# Fitting a helical minibinder to a DUF2750 protein

The target is a DUF2750 domain-containing protein from Pseudomonadota, with this sequence: MSNSGKQAHDFYADVISHNKVWTIKGKNGDIIFVSSIGTKIQPFWSKLTRVQKIIKSTPEYSNFEPVEVPWNEFEYELAPKLKEKNIYVGVNWSGKNLTGFDMPAFQLIEIVKSNKEAALTHHSSGTPNGAP

The starting design is a minibinder of 69 residues: MVEEILKKIDNAKDPSKVLEEVVEEILKNDFSDEEIDEIAVRIARKFPRPIAHVLTSYVYQAAEERRRQ

Predicted starting complex, target first:
Amino acid sequence: MSNSGKQAHDFYADVISHNKVWTIKGKNGDIIFVSSIGTKIQPFWSKLTRVQKIIKSTPEYSNFEPVEVPWNEFEYELAPKLKEKNIYVGVNWSGKNLTGFDMPAFQLIEIVKSNKEAALTHHSSGTPNGAP
Amino acid sequence: MVEEILKKIDNAKDPSKVLEEVVEEILKNDFSDEEIDEIAVRIARKFPRPIAHVLTSYVYQAAEERRRQ
């Protein structure tokens, strides 16, 4: 499994567990990054400690601050705005090169929803306690 | 007009100085969303990733500020 794949998997699990994500904000408002291929991206992390680590280890980010976003706000308020502006979400970017998956916000929402549904199905199907 | 900014980015040696010039021009002019995207992409191609991320975020902040004026 790639490091980016592992970080994305952890993102999905964390969101299911505590229903929030973190992004970063600049002094003067929202941040939008652009990749070398022209993709507009807003990065998100599944834990505050991940954001703090990135800011600490990336001097260029020193003026950015973590911002907590409840998952329902991400789903119903932020994701539509990101789609309208064609902004992808970065998922648990890590390391010196800030590597990770970038995807449309609604794709991230569908993955989290699918993983949550799978977890509920396994829980339901694994409950015949003791006997027929 | 956007070509002058793009030339400045292409010739830039100091990210902070070129950012100041680009932001000043964005605040003075009514660049289209496509022109702002073009400026940001040129920066992202010119500078390494953490630096480019910071610079492009300020480009979009300047554009948003101009539109509120």

The site combines strands and loops. Target Phe33, Val34 and Ser35 lie in a strand, flanked by the loop residues Ile31, Ile32 and Ser36, and this stretch offers both nonpolar side chains and backbone groups for hydrogen bonding. Target Lys40 is also in a strand. Other target loops supply Thr58, Glu60, Tyr61 and Phe64, as well as Trp93 and Leu98. The binder meets this surface with helix 3, helix 4 and the loop between them.

Every structure and effect described here comes from a structure prediction model, and binding was never measured. Each step mutates the best design so far and is judged against it.

## Helix 4 and the nonpolar patch

Step 1, His53Ile + Ser57Leu, is predicted to be neutral and is not kept. Like the histidine, binder Ile53 lies against target Phe33 and Trp93, but it trades a hydrogen bond to target Tyr61 for packing. Binder Leu57 keeps target Ile31 and reaches Phe64, giving up Phe33 and the backbone bond with Ile32. Binder Thr56 also lets go of target Val34. New nonpolar contact may roughly offset the lost hydrogen bonds.

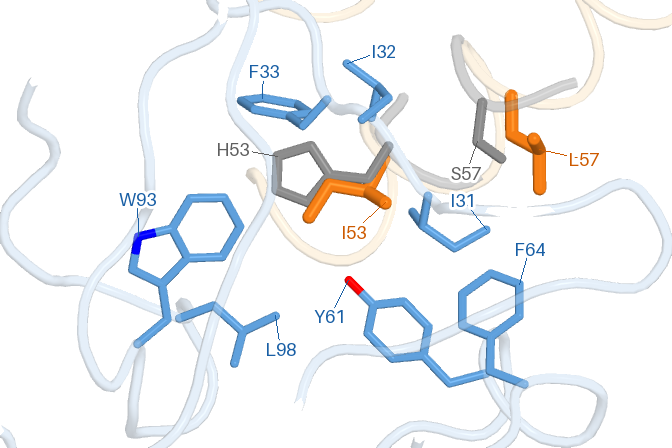
His53Ile + Ser57Leu near target Ile31, Phe33, Tyr61, Phe64 and Trp93, with old side chains gray, new ones orange and target residues blue. These views use one predicted model apiece and draw its polar contacts as dashes; only those that persist from model to model count as bonds in the text.

## Helix 3 and neighboring positions

In step 2, Asp37Gly + Tyr58Lys, predicted affinity rises sharply. Binder Asp37 in helix 3 forms a salt bridge with target Lys40, whereas glycine has no lasting contact. Position 58 in helix 4 has none with either side chain. The contacts do not explain the gain, and neither mutation can be credited alone. Both are carried forward.

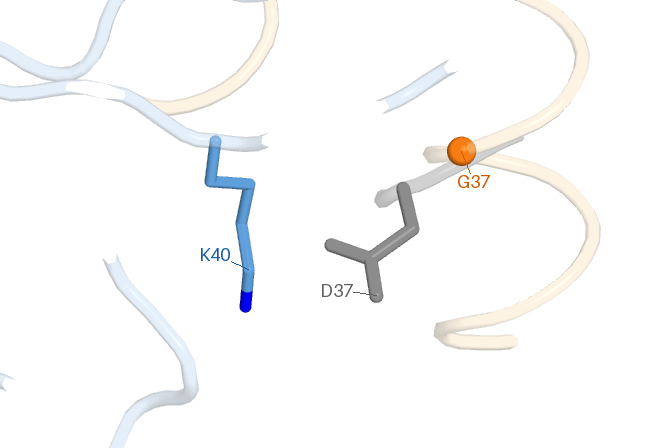
Asp37Gly beside target Lys40.

Step 3, Ala44Gly, is inferior by the score and is dropped. The alanine in helix 3 only grazes target Val34, Ser35 and Ser36, and glycine retains just a light touch on Ser36. The binder shifts, with its Ala40 moving from target Val34 to Ser36 and its Arg45 losing hold of Ser36. The methyl group may help seat the helix, or the flexibility of glycine may weaken it.

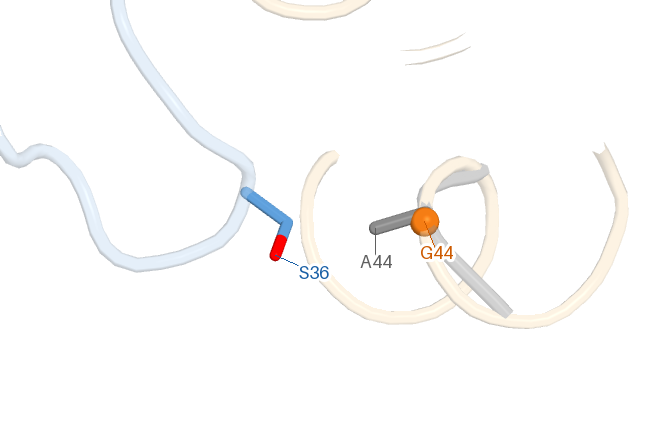
Ala44Gly near target Ser36, with the old binder laid onto the new pose.

Step 4, Ala44Asp + Arg49Pro, is predicted to be strongly deleterious and is discarded. Beforehand, binder Ala44 sits close to the target strand, while Arg49 in the binder loop rests on target Leu98 and bonds to its backbone. The variant cannot be placed reliably, so its contacts are unknown. A carboxylate against the strand could be costly, as could a rigid proline in the loop, and this step cannot separate them.

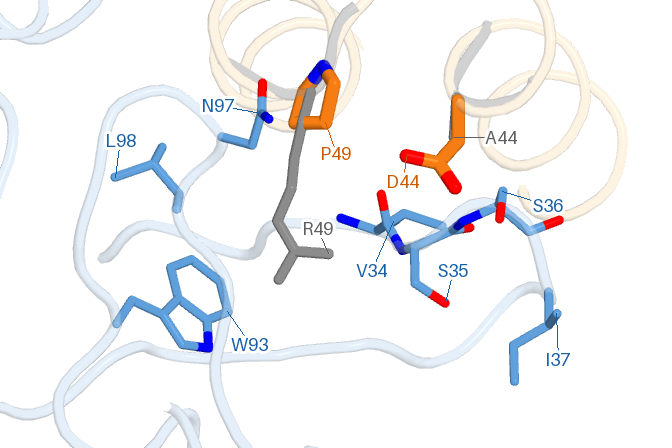
Ala44Asp + Arg49Pro laid onto the earlier design's pose, near target Val34, Ser35, Ser36, Asn97 and Leu98.

## Helix 4 between the strand and the Glu60 loop

Step 5, Ile51Leu, is predicted to be beneficial and joins the best design so far. Near the start of helix 4, isoleucine presses against target Glu60, while leucine only brushes it. Added contact is therefore not the explanation. Leucine lacks isoleucine's branch next to the backbone and generally suits a helix better, which may matter here.

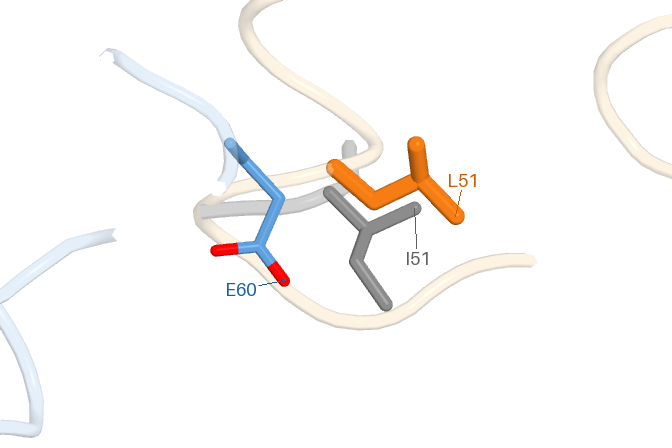
Ile51Leu beside target Glu60.

With Thr56Leu in step 6, predicted affinity falls steeply, so threonine stays. Binder Thr56 both touches target Val34 and hydrogen-bonds to its backbone. Leucine spreads over target Val34, Ser35 and Ser36 but loses that bond, and binder Ser57 loses its bonding to target Ile32. Wider nonpolar contact seems a poor substitute for a small polar partner to the strand's backbone.

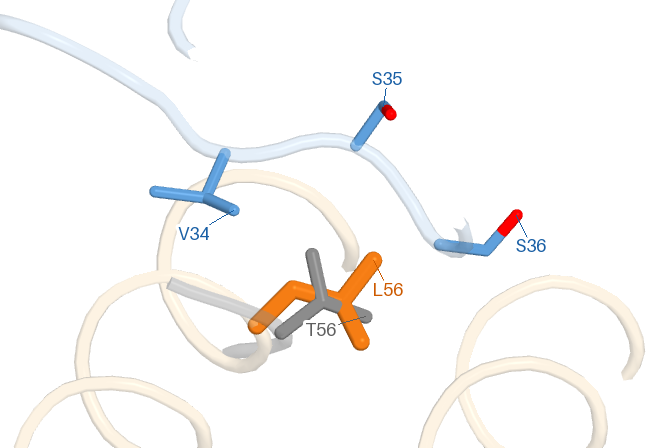
Thr56Leu near target Val34, Ser35 and Ser36, with the old binder laid onto the new pose.

Step 7, Val54Glu, is predicted to be deleterious and is not adopted. Binder Val54 nestles among target Glu60, Tyr61 and Phe64, but glutamate keeps only Glu60. The likely costs are the lost contact with the aromatic rings and a negative charge placed beside another.

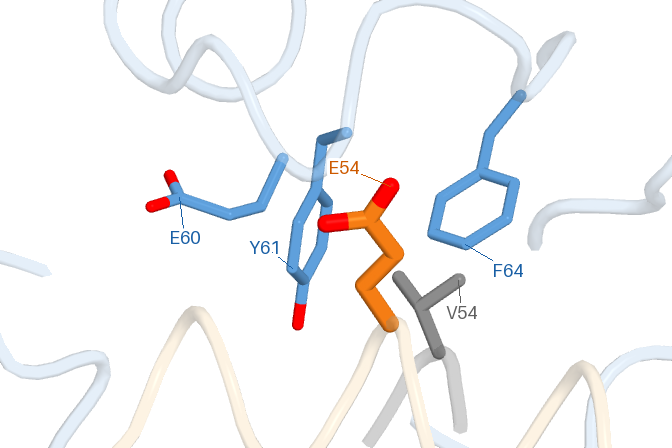
Val54Glu with target Glu60, Tyr61 and Phe64.

## The binder loop and the length of helix 4

Step 8, Pro50His + Tyr60Leu, leaves predicted affinity about level and is not retained. Binder Pro50 sits against target Thr58, Glu60 and Leu98, whereas histidine skims these along with Tyr61 and Lys96. Farther along helix 4, Leu60 preserves the tyrosine's contacts with target Ile32 and Val34 but not Lys40. This suggests that the Lys40 contact is dispensable, although the two mutations could be offsetting each other.

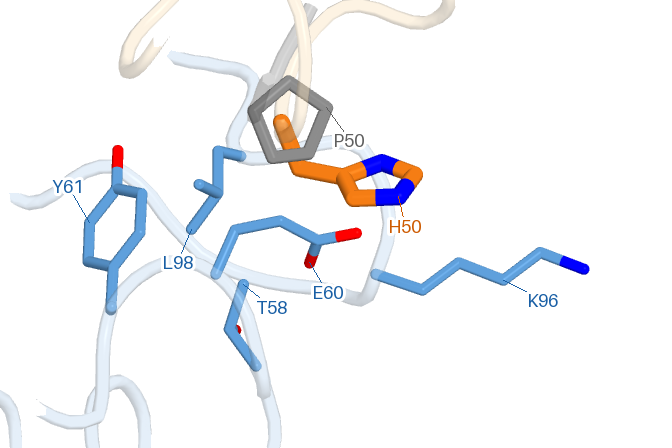
Pro50His among target Thr58, Glu60, Tyr61, Lys96 and Leu98.

Arg49Pro alone, in step 9, is predicted to be neutral, and arginine remains. Binder Arg49 hydrogen-bonds to the backbone of target Asn97 and Leu98, while proline makes only glancing contact with Asn97. Those bonds appear to add little. The result also points to Ala44Asp as the likelier cause of the loss in step 4, though that design still had Ile51.

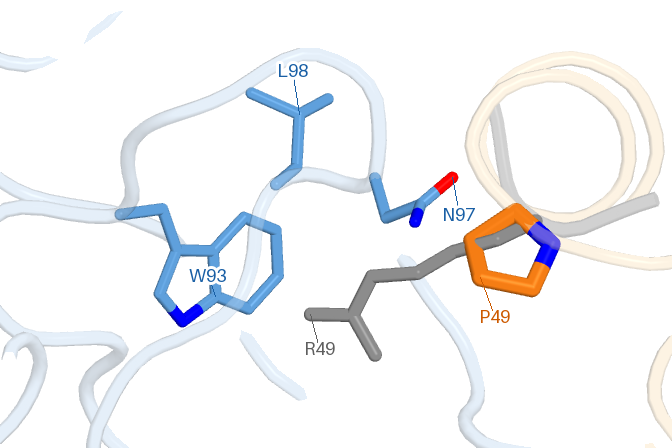
Arg49Pro near target Trp93, Asn97 and Leu98.

Step 10, Val54Thr, is far inferior by the score and is rejected. Threonine has nearly the shape of valine, with a hydroxyl replacing a methyl group. Even so, it loses target Phe64 and only just reaches Glu60 and Tyr61, and binder Tyr60 parts from target Ile32. Taken with Val54Glu, this suggests that the position needs nonpolar character and that shape alone is not enough.

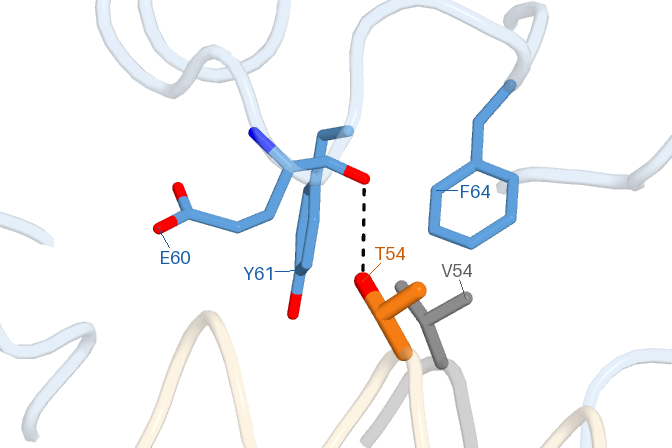
Val54Thr with target Glu60, Tyr61 and Phe64.

Predicted affinity falls with Thr56Tyr in step 11, and the mutation is left behind. Tyrosine still touches target Val34 and bonds to its backbone, and it adds Phe33, but the binder moves. Its Arg49 gains a salt bridge with target Asp102, while its Ala40 leaves target Val34 and its Pro50 leaves target Thr58 and Glu60. Since leucine also fares poorly here, size probably matters as well as hydrogen bonding.

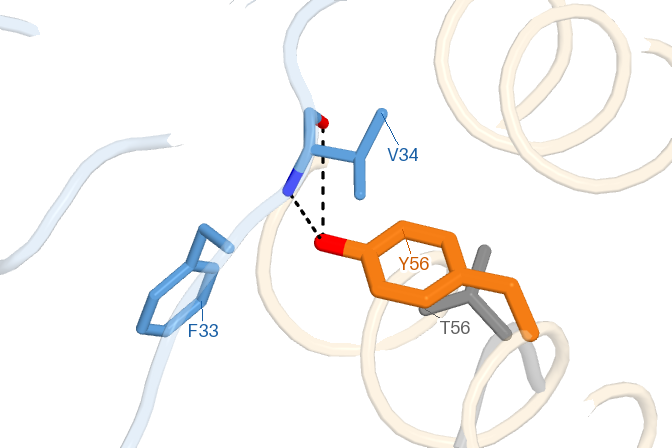
Thr56Tyr near target Phe33 and Val34, with the old binder laid onto the new pose.

Step 12, Arg49Ala + Pro50Met, is predicted to be highly deleterious and is not kept. The original pair bonds to the backbone of target Asn97 and Leu98 and lies against Thr58, Glu60 and Leu98. No dependable arrangement emerges for the variant. Each position has changed in an earlier neutral step, so the trouble may lie in these particular replacements or in losing both residues together.

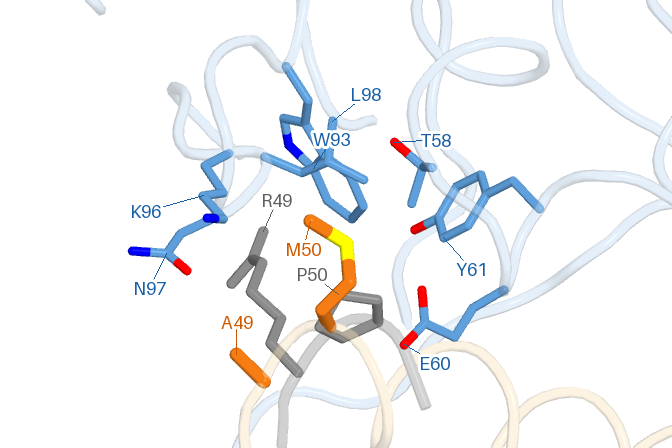
Arg49Ala + Pro50Met with target Thr58, Glu60, Asn97 and Leu98.

## Both helices around target Val34 and Glu60

In step 13, Ala44Met + Pro50Ala, predicted affinity falls a long way, and the pair is dropped. In the best design so far, binder Ala44 rests on target Val34 and binder Pro50 on target Thr58, Glu60 and Leu98. The variant's placement is too uncertain to give new contacts, and this step alone cannot assign the loss to either mutation.

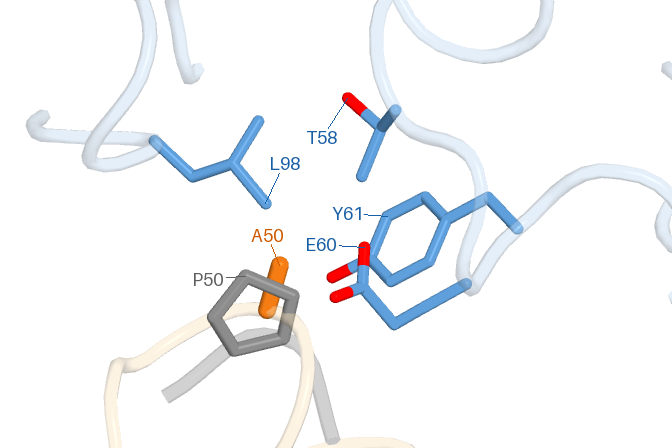
Pro50Ala near target Thr58, Glu60, Tyr61 and Leu98.

Step 14, Ala40Arg + Tyr60Val, is greatly inferior by the score and is set aside. Both original residues touch target Val34, Ala40 from helix 3 and Tyr60 from helix 4, and the tyrosine also covers target Ile32 and Lys40. Again there is no trustworthy model of the complex. Arginine may be too large for its place, or valine too short to span the strand.

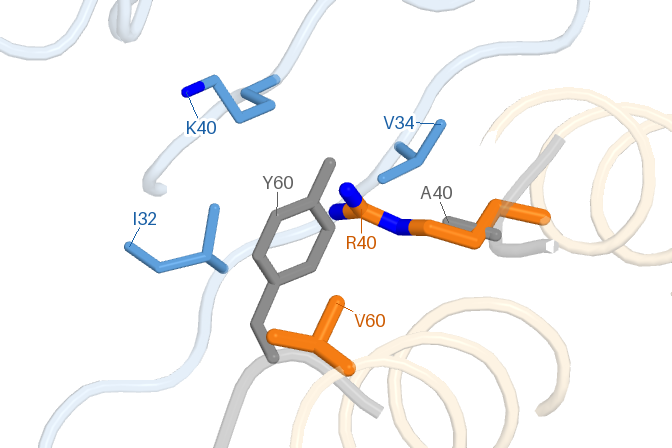
Ala40Arg + Tyr60Val with target Ile32, Val34 and Lys40.

Step 15 is Ala44Met by itself, which is predicted to be strongly deleterious, so alanine stays. Methionine lies on target Ser35 and Ser36 instead of Val34. Binder Arg45 stops packing against target Ser36, and binder Ser57 loses its bonding to target Ile32. A long side chain probably does not fit between helix 3 and the strand, and this could be enough to account for step 13.

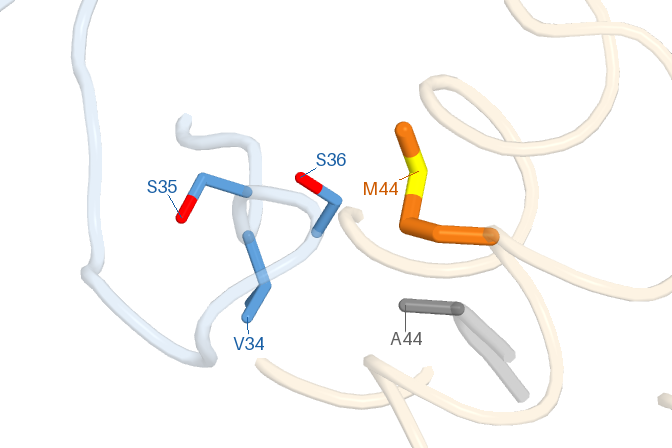
Ala44Met beside target Val34, Ser35 and Ser36.

Leu51Gln, step 16, brings a large fall in predicted affinity and is not carried forward. Glutamine makes fuller contact with target Glu60 than leucine does, while binder Ser57 loses its backbone-to-backbone bond with target Ile32 and binder Tyr60 slips off that residue. Both isoleucine and glutamine thus touch Glu60 more and fare worse than leucine. The contacts do not clearly explain why this loss is so large.

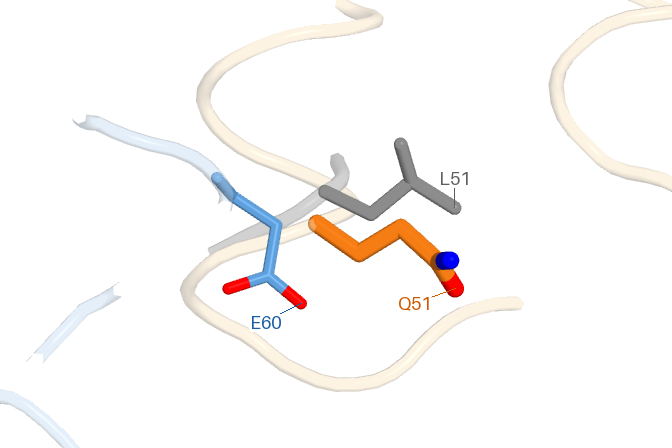
Leu51Gln beside target Glu60.

Step 17, Ala44Ser, is about equal by the score, and the best design so far is unchanged. Serine exchanges the alanine's packing on target Val34 for hydrogen bonds to the backbone of Val34 and Ser36, plus contact with Ser36. A small polar group apparently fits. Binder Ser57 loses its bonds to target Ile32 here, as it also does in the neutral step 8, so that loss alone is a weak explanation for declines elsewhere.

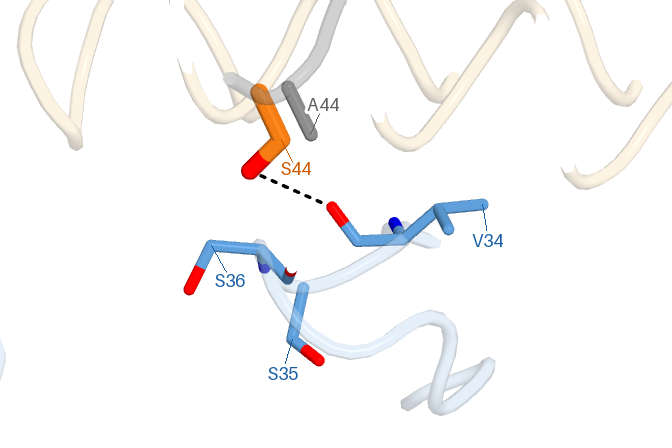
Ala44Ser beside target Val34, Ser35 and Ser36.

## Helix 4 around target Ile32

Step 18, Tyr60Ala, is predicted to be severely deleterious, and tyrosine is retained. Its ring lies across target Ile32, Val34 and Lys40, none of which alanine holds. Contacts gained by binder Ala44, Leu51 and His53 do not compensate. Together with the neutral pair containing Leu60, this suggests a need for enough nonpolar bulk to reach target Ile32 and Val34.

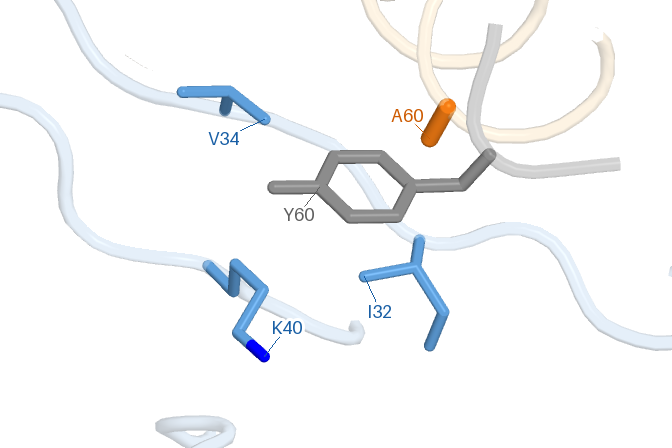
Tyr60Ala with target Ile32, Val34 and Lys40.

Step 19, Ser57Tyr, is predicted to be strongly beneficial and is kept. Serine touches target Phe33 and hydrogen-bonds with Ile32. Tyrosine preserves the Phe33 contact and the backbone-to-backbone bond, extends over target Asp30, Ile31 and Phe64, and bonds to the backbone of Asn28. Binder Arg49, Pro50 and His53 also gain packing on target Asn97, Tyr61 and Leu98, respectively. The ring plausibly fills nonpolar space that serine leaves open while presenting a polar tip to the loop. Leu57 in step 1 reaches Phe64 without a gain, but it lacks that tip and comes with a second mutation.

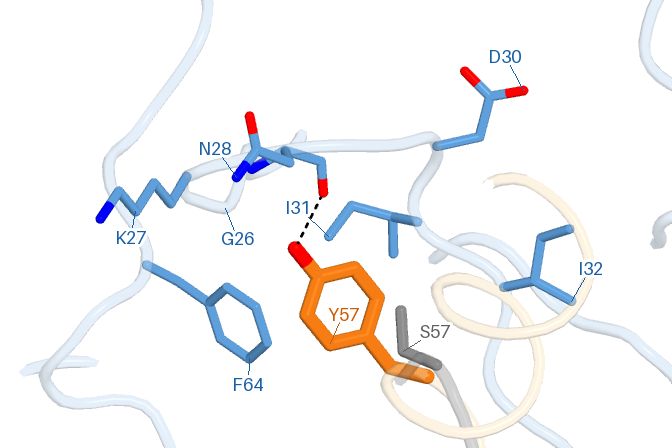
Ser57Tyr among target Asn28, Asp30, Ile31, Ile32 and Phe64.

## The interface as a whole

The best design overall carries Asp37Gly + Ile51Leu + Ser57Tyr + Tyr58Lys. It is far superior to the start by the score, and its interface is predicted with confidence.

Its sequence is: MVEEILKKIDNAKDPSKVLEEVVEEILKNDFSDEEIGEIAVRIARKFPRPLAHVLTYKVYQAAEERRRQ

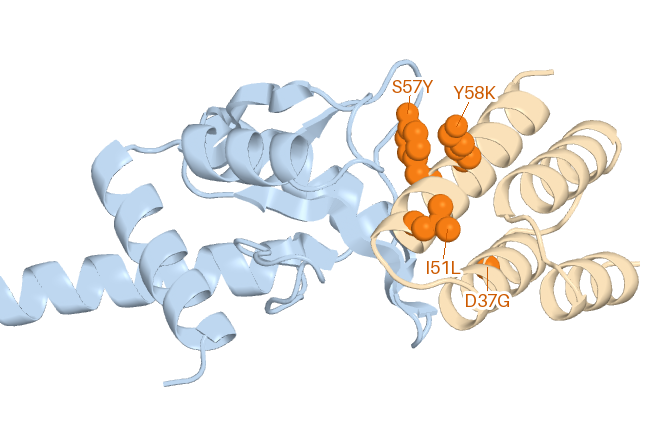
The whole final complex, with the target pale blue, the binder pale orange and side chains that differ from the start as orange spheres.

The predictions favor a binder whose helix 4 covers the target's nonpolar side chains while hydrogen-bonding to nearby backbone. At binder position 57 they favor tyrosine, with its ring against target Ile31, Phe33 and Phe64 and a bond to Asn28. Position 54 does best with nonpolar valine against target Tyr61 and Phe64, position 56 with compact threonine bonding to target Val34, and position 60 with a large side chain over target Ile32 and Val34. Leucine is the preferred residue of those tried at 51.

On helix 3, the predictions favor alanine or serine at binder position 44. Binder Gly37 and Lys58 are favored as a pair, for reasons the contacts leave open. Loop position 49 accepts proline, while changes at 50 and 53 are tolerated in particular pairs and have not been tested alone.

The changes to avoid, by these predictions, are glycine, methionine and probably aspartate at binder position 44, glutamine at 51, polar or charged side chains at 54, bulky ones at 56, and truncation to alanine at 60. The pairs Arg49Ala + Pro50Met and Ala40Arg + Tyr60Val are also disfavored. Broadly, the modelled interface prefers small residues where the helices run close to the target strand and large ones where there is nonpolar surface left to cover.